# Substitutions in a nanobody against a Bacillaceae integrase

The starting design is a nanobody (VHH) directed at a site-specific integrase from Bacillaceae, of which the sequence here may be a single domain.

Target: MARRTNELSNDELSIINSPKIVKEIDFKTALSLFVDDCEIRNLRPQTIQYYRNELSVFYKIIREKEFNPAPTNITKDQIKSIILHMKEKGLQTVTINTRLRDIRAFFNFLHRDGILRKSIK

Starting design: QVQLVESGGGLVQAGGSLRLSCAASGSNRIIFRMGWYRQAPGKQRELVAVIRSTGRKYYADSVEGRSTISSDNAKNTVYLQLSSLKPEDTAVYYCNAEAFKNLRSGERDSYWGQGTQVTVSS

A model of the two together, with the target as the first chain:
Amino acid sequence: MARRTNELSNDELSIINSPKIVKEIDFKTALSLFVDDCEIRNLRPQTIQYYRNELSVFYKIIREKEFNPAPTNITKDQIKSIILHMKEKGLQTVTINTRLRDIRAFFNFLHRDGILRKSIK
Amino acid sequence: QVQLVESGGGLVQAGGSLRLSCAASGSNRIIFRMGWYRQAPGKQRELVAVIRSTGRKYYADSVEGRSTISSDNAKNTVYLQLSSLKPEDTAVYYCNAEAFKNLRSGERDSYWGQGTQVTVSS
Repeated sequence: MARRTNELSNDELSIINSPKIVKEIDFKTALSLFVDDCEIRNLRPQTIQYYRNELSVFYKIIREKEFNPAPTNITKDQIKSIILHMKEKGLQTVTINTRLRDIRAFFNFLHRDGILRKSIK
Repeated sequence: QVQLVESGGGLVQAGGSLRLSCAASGSNRIIFRMGWYRQAPGKQRELVAVIRSTGRKYYADSVEGRSTISSDNAKNTVYLQLSSLKPEDTAVYYCNAEAFKNLRSGERDSYWGQGTQVTVSS
């Protein structure tokens, strides 16, 4: 089986070896890439910090539910479970919808950039 | 741990073209983005063009349609082709690389070259 590890050779670590895709990426690393994309697109620092905060809450819930936090392993059913979690905590519908929009933006970036092979809704 | 060396700058007439090169070397880091920034005297450094490890490219509005960023995997080198140069393109051009310091935390480092002067005469 091909090794899926953090250890790469010098030739494999070069940006110029793109578009190689790390098949499993830590959530925090994926978030860092998303934040970099936001910075390149000149989003306001306040907006970027908002995304950091919201996606950190999403990560916390993933951890609390003991789901695999790698974005490549997050499923539609797990997203539904996270929605139920937020409703059970008493969050207002507008807050839940806002968080879903943020989660969707994150996964859309990962799919657009080639980190995820499949779109998640 | 990543060293960046720019080349290809110089004096060029308005309407002309230049190709900037940036060679990356040094210790292993996972570089996820390379690109070019520029700084004219008395102005803030601004993004010109970047290429991500996935191949995705981004160009600043000021150079879109007049620039092409590309990479050569065999040489660990990124190129910026500038055409239809204008006097306002006069600046020091800096190569930049963004890399992960820690793959698990997503902590990152920025690396910069020393810069190469581009001067566009009218």

All structures and binding effects described here are predicted, not measured. Numbering is sequential along each chain and follows no antibody scheme. Residues belong to the binder unless marked as the target's.

The nanobody straddles a loop and an acidic helical surface. In CDR1, I31 and M34 rest against target loop residue I15, while F32 covers target L33 and D36. R33 and CDR3's R108 both form salt bridges with target D36, and CDR2's R52 pairs with target D37 and D113. The CDR3 backbone hydrogen-bonds to target T29 and S32.

Each design is compared with its parent, the best design up to that point.

## I30Y and F32P

In the I30Y/F32P variant, predicted recognition of the target is far poorer. In the parent's CDR1, I30 has no stable partner, whereas F32 lies on target L33 and D36. The variant cannot be placed reliably. Proline removes the aromatic ring and restricts the backbone, a plausible cause, but the tyrosine may contribute too. Neither is kept.

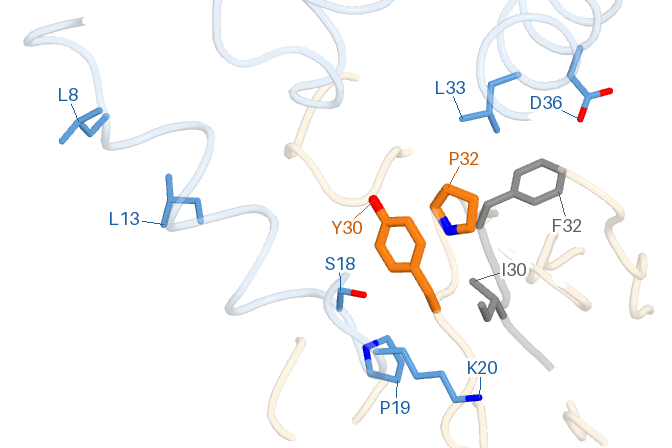
I30Y and F32P with target L13, L33 and D36; old side chains are gray, new ones orange and target residues blue. Here and below, any dashes link polar atoms that lie close in one sampled model; the text counts only contacts that most of the models share.

## R33Y

With R33Y, the binder is expected to bind much less avidly. This CDR1 arginine pairs with target D36 and leans on target I40, and with tyrosine no dependable binding geometry emerges. A neutral ring cannot replace the salt bridge, which probably explains the loss. R33 stays.

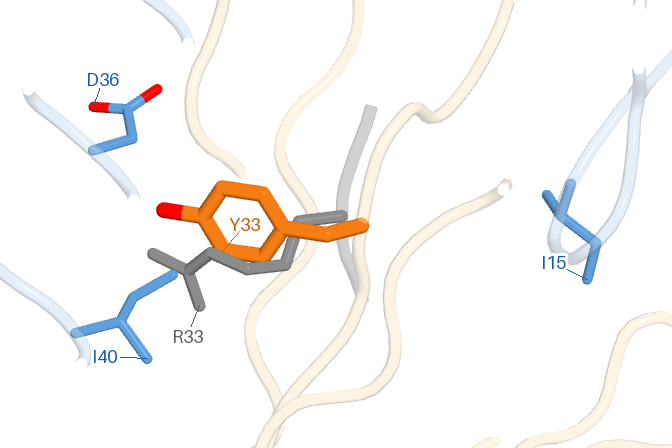
R33Y with target I15, D36 and I40.

## T54N

Modelled engagement of the target by the T54N variant persists essentially unchanged. In CDR2, T54 hydrogen-bonds to target D113. Asparagine preserves that interaction and also reaches the same residue's backbone, with no evident profit. The parent stands.

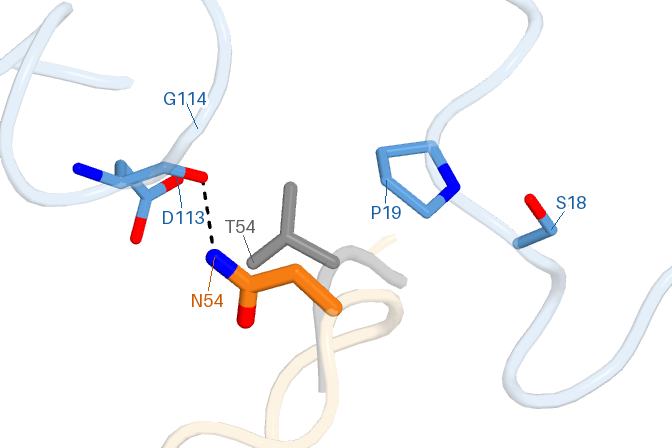
T54N with target S18, P19, D113 and G114.

## N28D

Taken on its own, N28D appears binding-neutral in the prediction. N28 of CDR1 only grazes target L8, and aspartate finds no lasting partner, so little seems at stake. The binder shifts and R52 gains a salt bridge to target D36, but the substitution is not adopted.

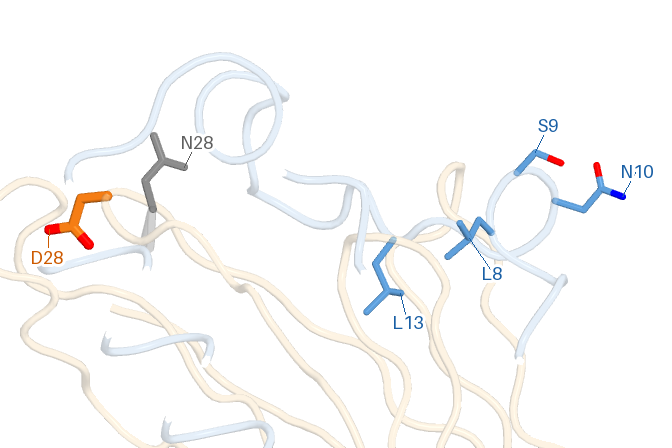
N28D with target L8, S9, N10 and L13.

## F32Y and G106S

The bottom line on F32Y with G106S is much poorer predicted binding. Y32 retains phenylalanine's contacts with target L33 and D36. In CDR3, S106 meets target K28 but lacks glycine's backbone hydrogen bond to target S32, and R104 leaves target D26. This suggests a disturbed CDR3, although the substitutions are not separated. Both are discarded.

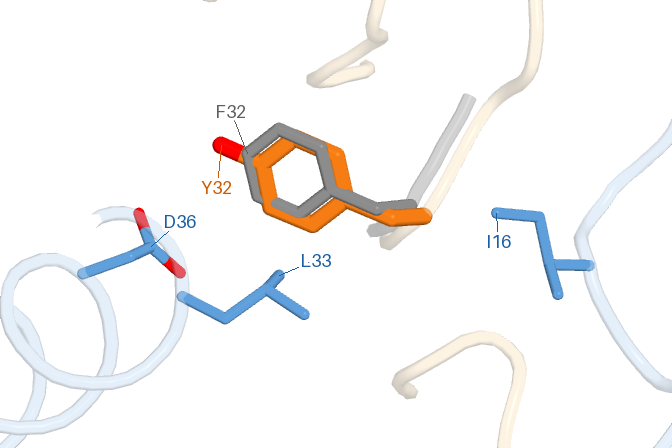
F32Y with target I16, L33 and D36.

## Y58H

In the Y58H variant, computed recognition is intact. Either ring at this CDR2 position lies against target I40, suggesting that the contact does not specifically need tyrosine. With nothing gained, Y58 remains.

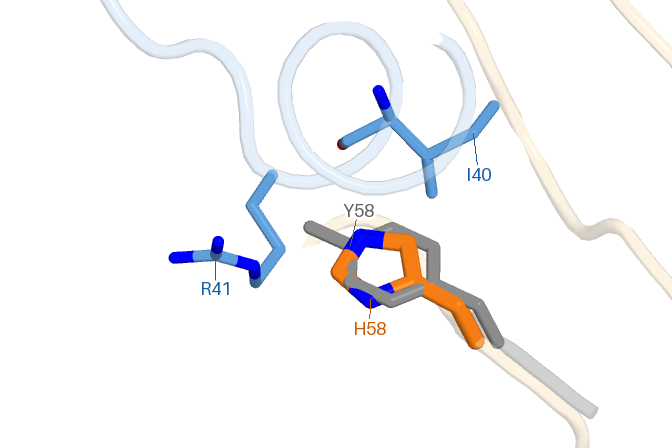
Y58H with target I40 and R41.

## G106A

With G106A, the modelled binder may well bind less avidly. Like serine, alanine touches target K28 and forfeits the backbone bond to target S32. The binder moves, and R108 loses its salt bridge to target E39. Even a methyl group seems to hinder the close approach that glycine allows, so G106 is retained.

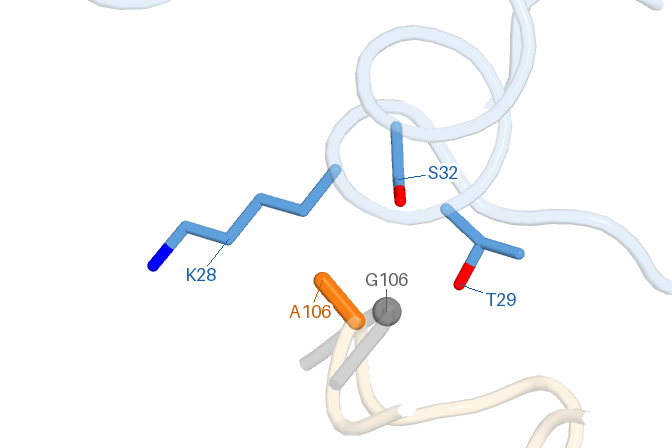
G106A with target K28, T29 and S32.

## I31V

Predicted engagement by the I31V variant holds about steady. Valine is shorter but still reaches target I15, apparently enough for this hydrophobic CDR1 contact. Meanwhile R52 trades target D37 for target D36. The parent is unchanged.

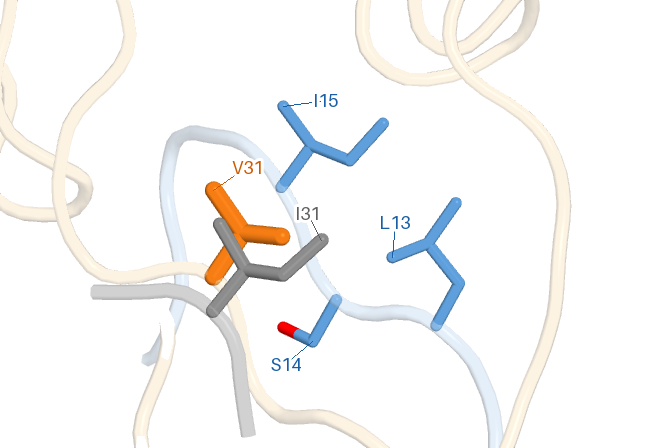
I31V with target L13, S14 and I15.

## R33Y and S53D

Taken together, R33Y and S53D are predicted to disfavor binding strongly. The parent's R33 pairs with target D36, and S53 in CDR2 touches target I15; the variant has no trustworthy placement. Aspartate seems ill suited to a hydrophobic neighbor, but R33Y alone already causes a large loss, leaving the effect of S53D unknown. Neither goes forward.

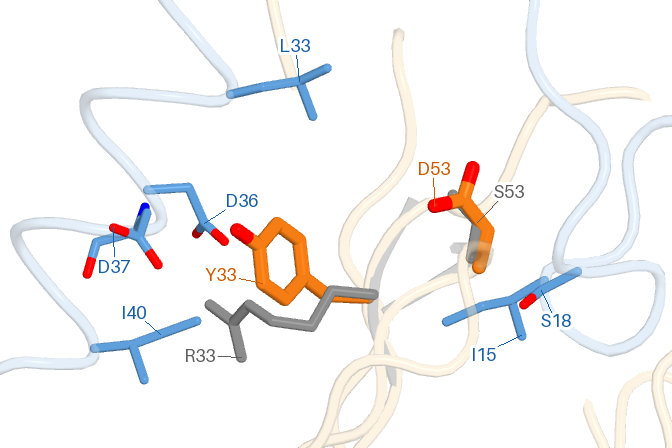
R33Y and S53D, with the variant laid onto the earlier design's pose, beside target I15, D36, D37 and I40.

## R56V

For R56V, the computed verdict is binding largely unaffected. R56 in CDR2 hydrogen-bonds to the backbone of target R112 but also brings like charges together. Valine gives up both and settles against target D113, so losses and gains may cancel. R56 stays.

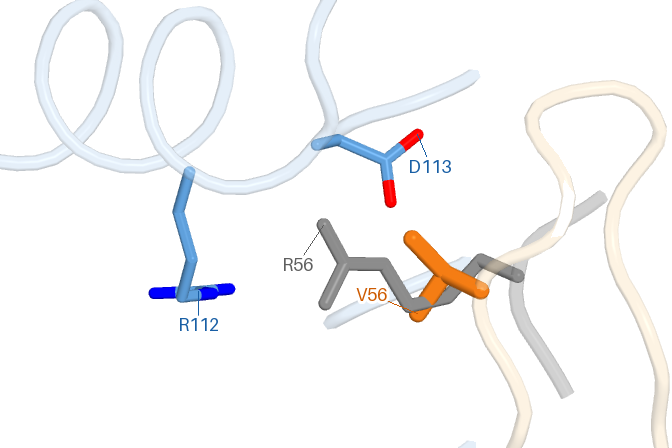
R56V with target R112 and D113.

## I31N and L103I

In the I31N/L103I variant, predicted recognition is far poorer. N31 loses the contact with target I15, and the binder shifts. In CDR3, I103 keeps the backbone bond to target T29 and now touches target I15 itself. Since valine is tolerated at position 31, polarity there is a reasonable suspect, though L103I cannot be cleared. Both are dropped.

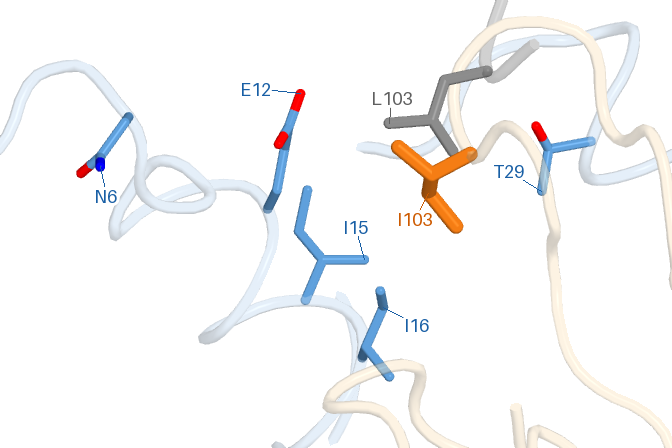
L103I with target I15, I16 and T29.

## I30V and S105D

With I30V and S105D, the binder is expected to bind more avidly. Where I30 has no stable contact, V30 nestles against target S14 and I16. The binder repositions, R29 makes a main-chain hydrogen bond with target S14, and F32 reaches target I16, although salt bridges from R52 to target D37 and R108 to target E39 lapse.

In CDR3, D105 only brushes target K28 and T29, as serine does. A closer fit between CDR1 and the target loop may explain the gain, but neither substitution can be credited alone. This design becomes the parent.

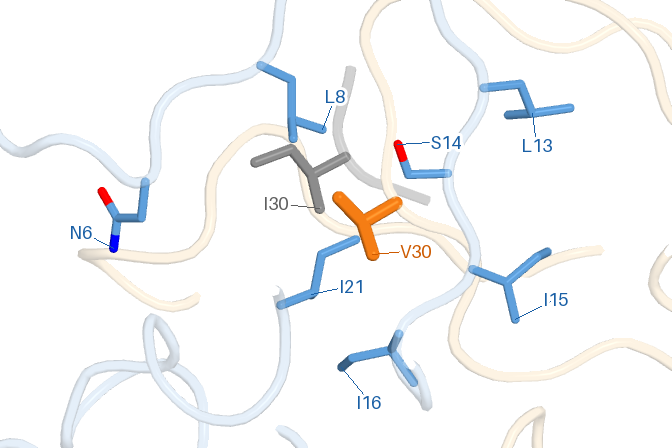
I30V with target L13, S14, I15 and I16.

## N28D and R52T

Modelled engagement by the N28D/R52T variant wanes. In the new parent, R52 bridges target D36 and D113, whereas threonine scarcely reaches the latter. D28 loses asparagine's contact with target N10, and R29 and V30 release target S14 as the binder shifts. The lost salt bridges are the likelier cause, but the earlier neutrality of N28D belongs to a different parent. Neither is kept.

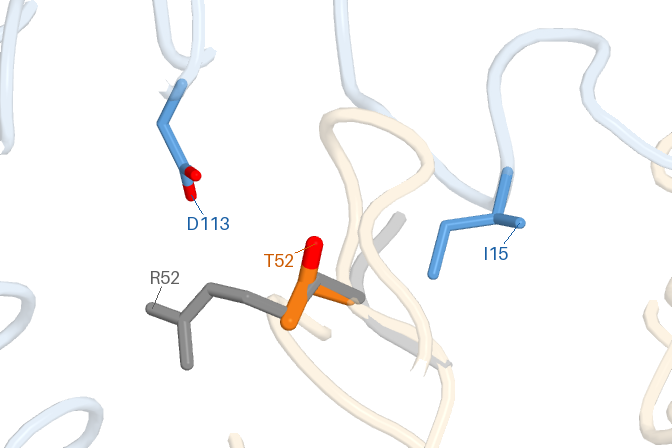
R52T, with the old binder laid onto the new pose, beside target I15 and D113.

## T54S

Taken on its own, T54S is predicted to favor binding. Serine keeps the hydrogen bond to the side chain of target D113 while giving up the one to its backbone. Nearby R56 gains a salt bridge to that aspartate, despite also approaching the positive target R41. Removing the methyl group may let CDR2 settle more comfortably. T54S joins the parent.

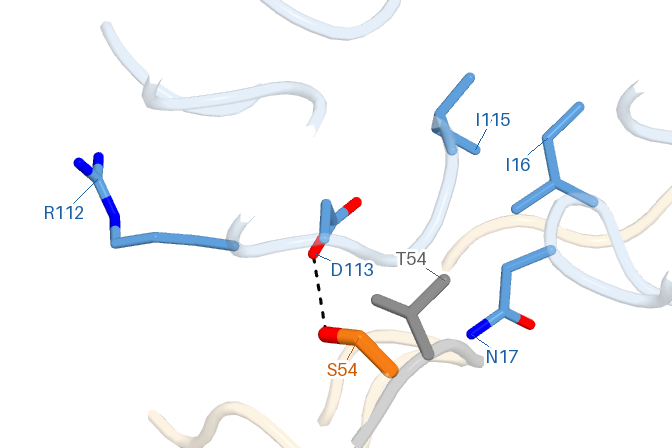
T54S with target I16, N17, R112 and D113.

## I31L

The upshot of I31L is little change in predicted binding. Both isomers lie against target L13 and make main-chain hydrogen bonds with target S14 and I16. As with valine, hydrophobic character seems to matter more than exact shape. I31 remains.

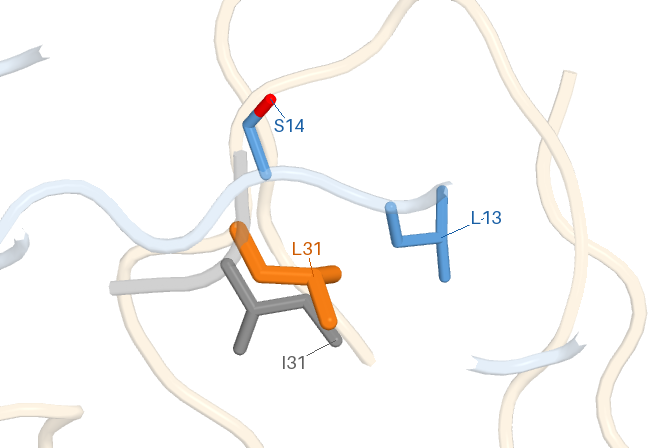
I31L with target L13 and S14.

## The design with I30V, T54S and S105D

The best design overall carries these substitutions. It is predicted to bind better than the start, and its interface is modelled with confidence.

Final design: QVQLVESGGGLVQAGGSLRLSCAASGSNRVIFRMGWYRQAPGKQRELVAVIRSSGRKYYADSVEGRSTISSDNAKNTVYLQLSSLKPEDTAVYYCNAEAFKNLRDGERDSYWGQGTQVTVSS

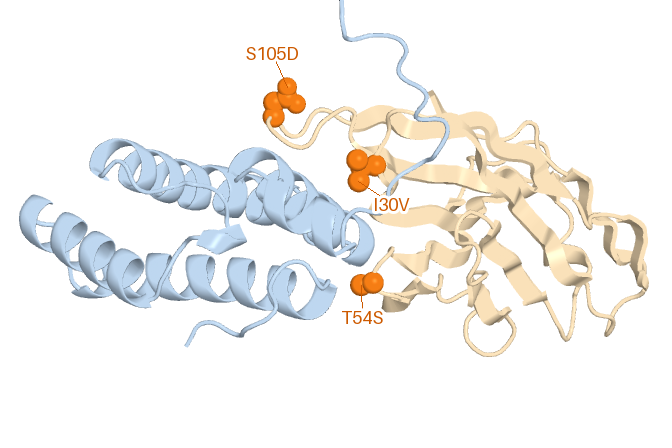
The final complex, with the target pale blue, the binder pale orange and side chains that differ from the start as orange spheres.

## What this target wants from a binder

Opposite the acidic helices, the predictions favor arginine: R33, R52 and R108 converge on target D36, while R52 and R56 engage target D113. A small hydrogen-bonding residue suits position 54, with serine preferred to threonine.

Along target L13 to I16, they favor backbone pairing supported by aliphatic side chains at positions 30 and 31, with V30 evaluated only alongside D105. Aromatic F32 and F100 cover target I16 and L33, and glycine at 106 keeps the CDR3 backbone against target T29 and S32.

Positions 31, 56 and 58 allow some latitude. The predictions argue against tyrosine at 33 or a side chain at 106. Less certainly, because the evidence comes from paired substitutions, they also discourage proline at 32, a polar residue at 31 and removal of the charge at 52.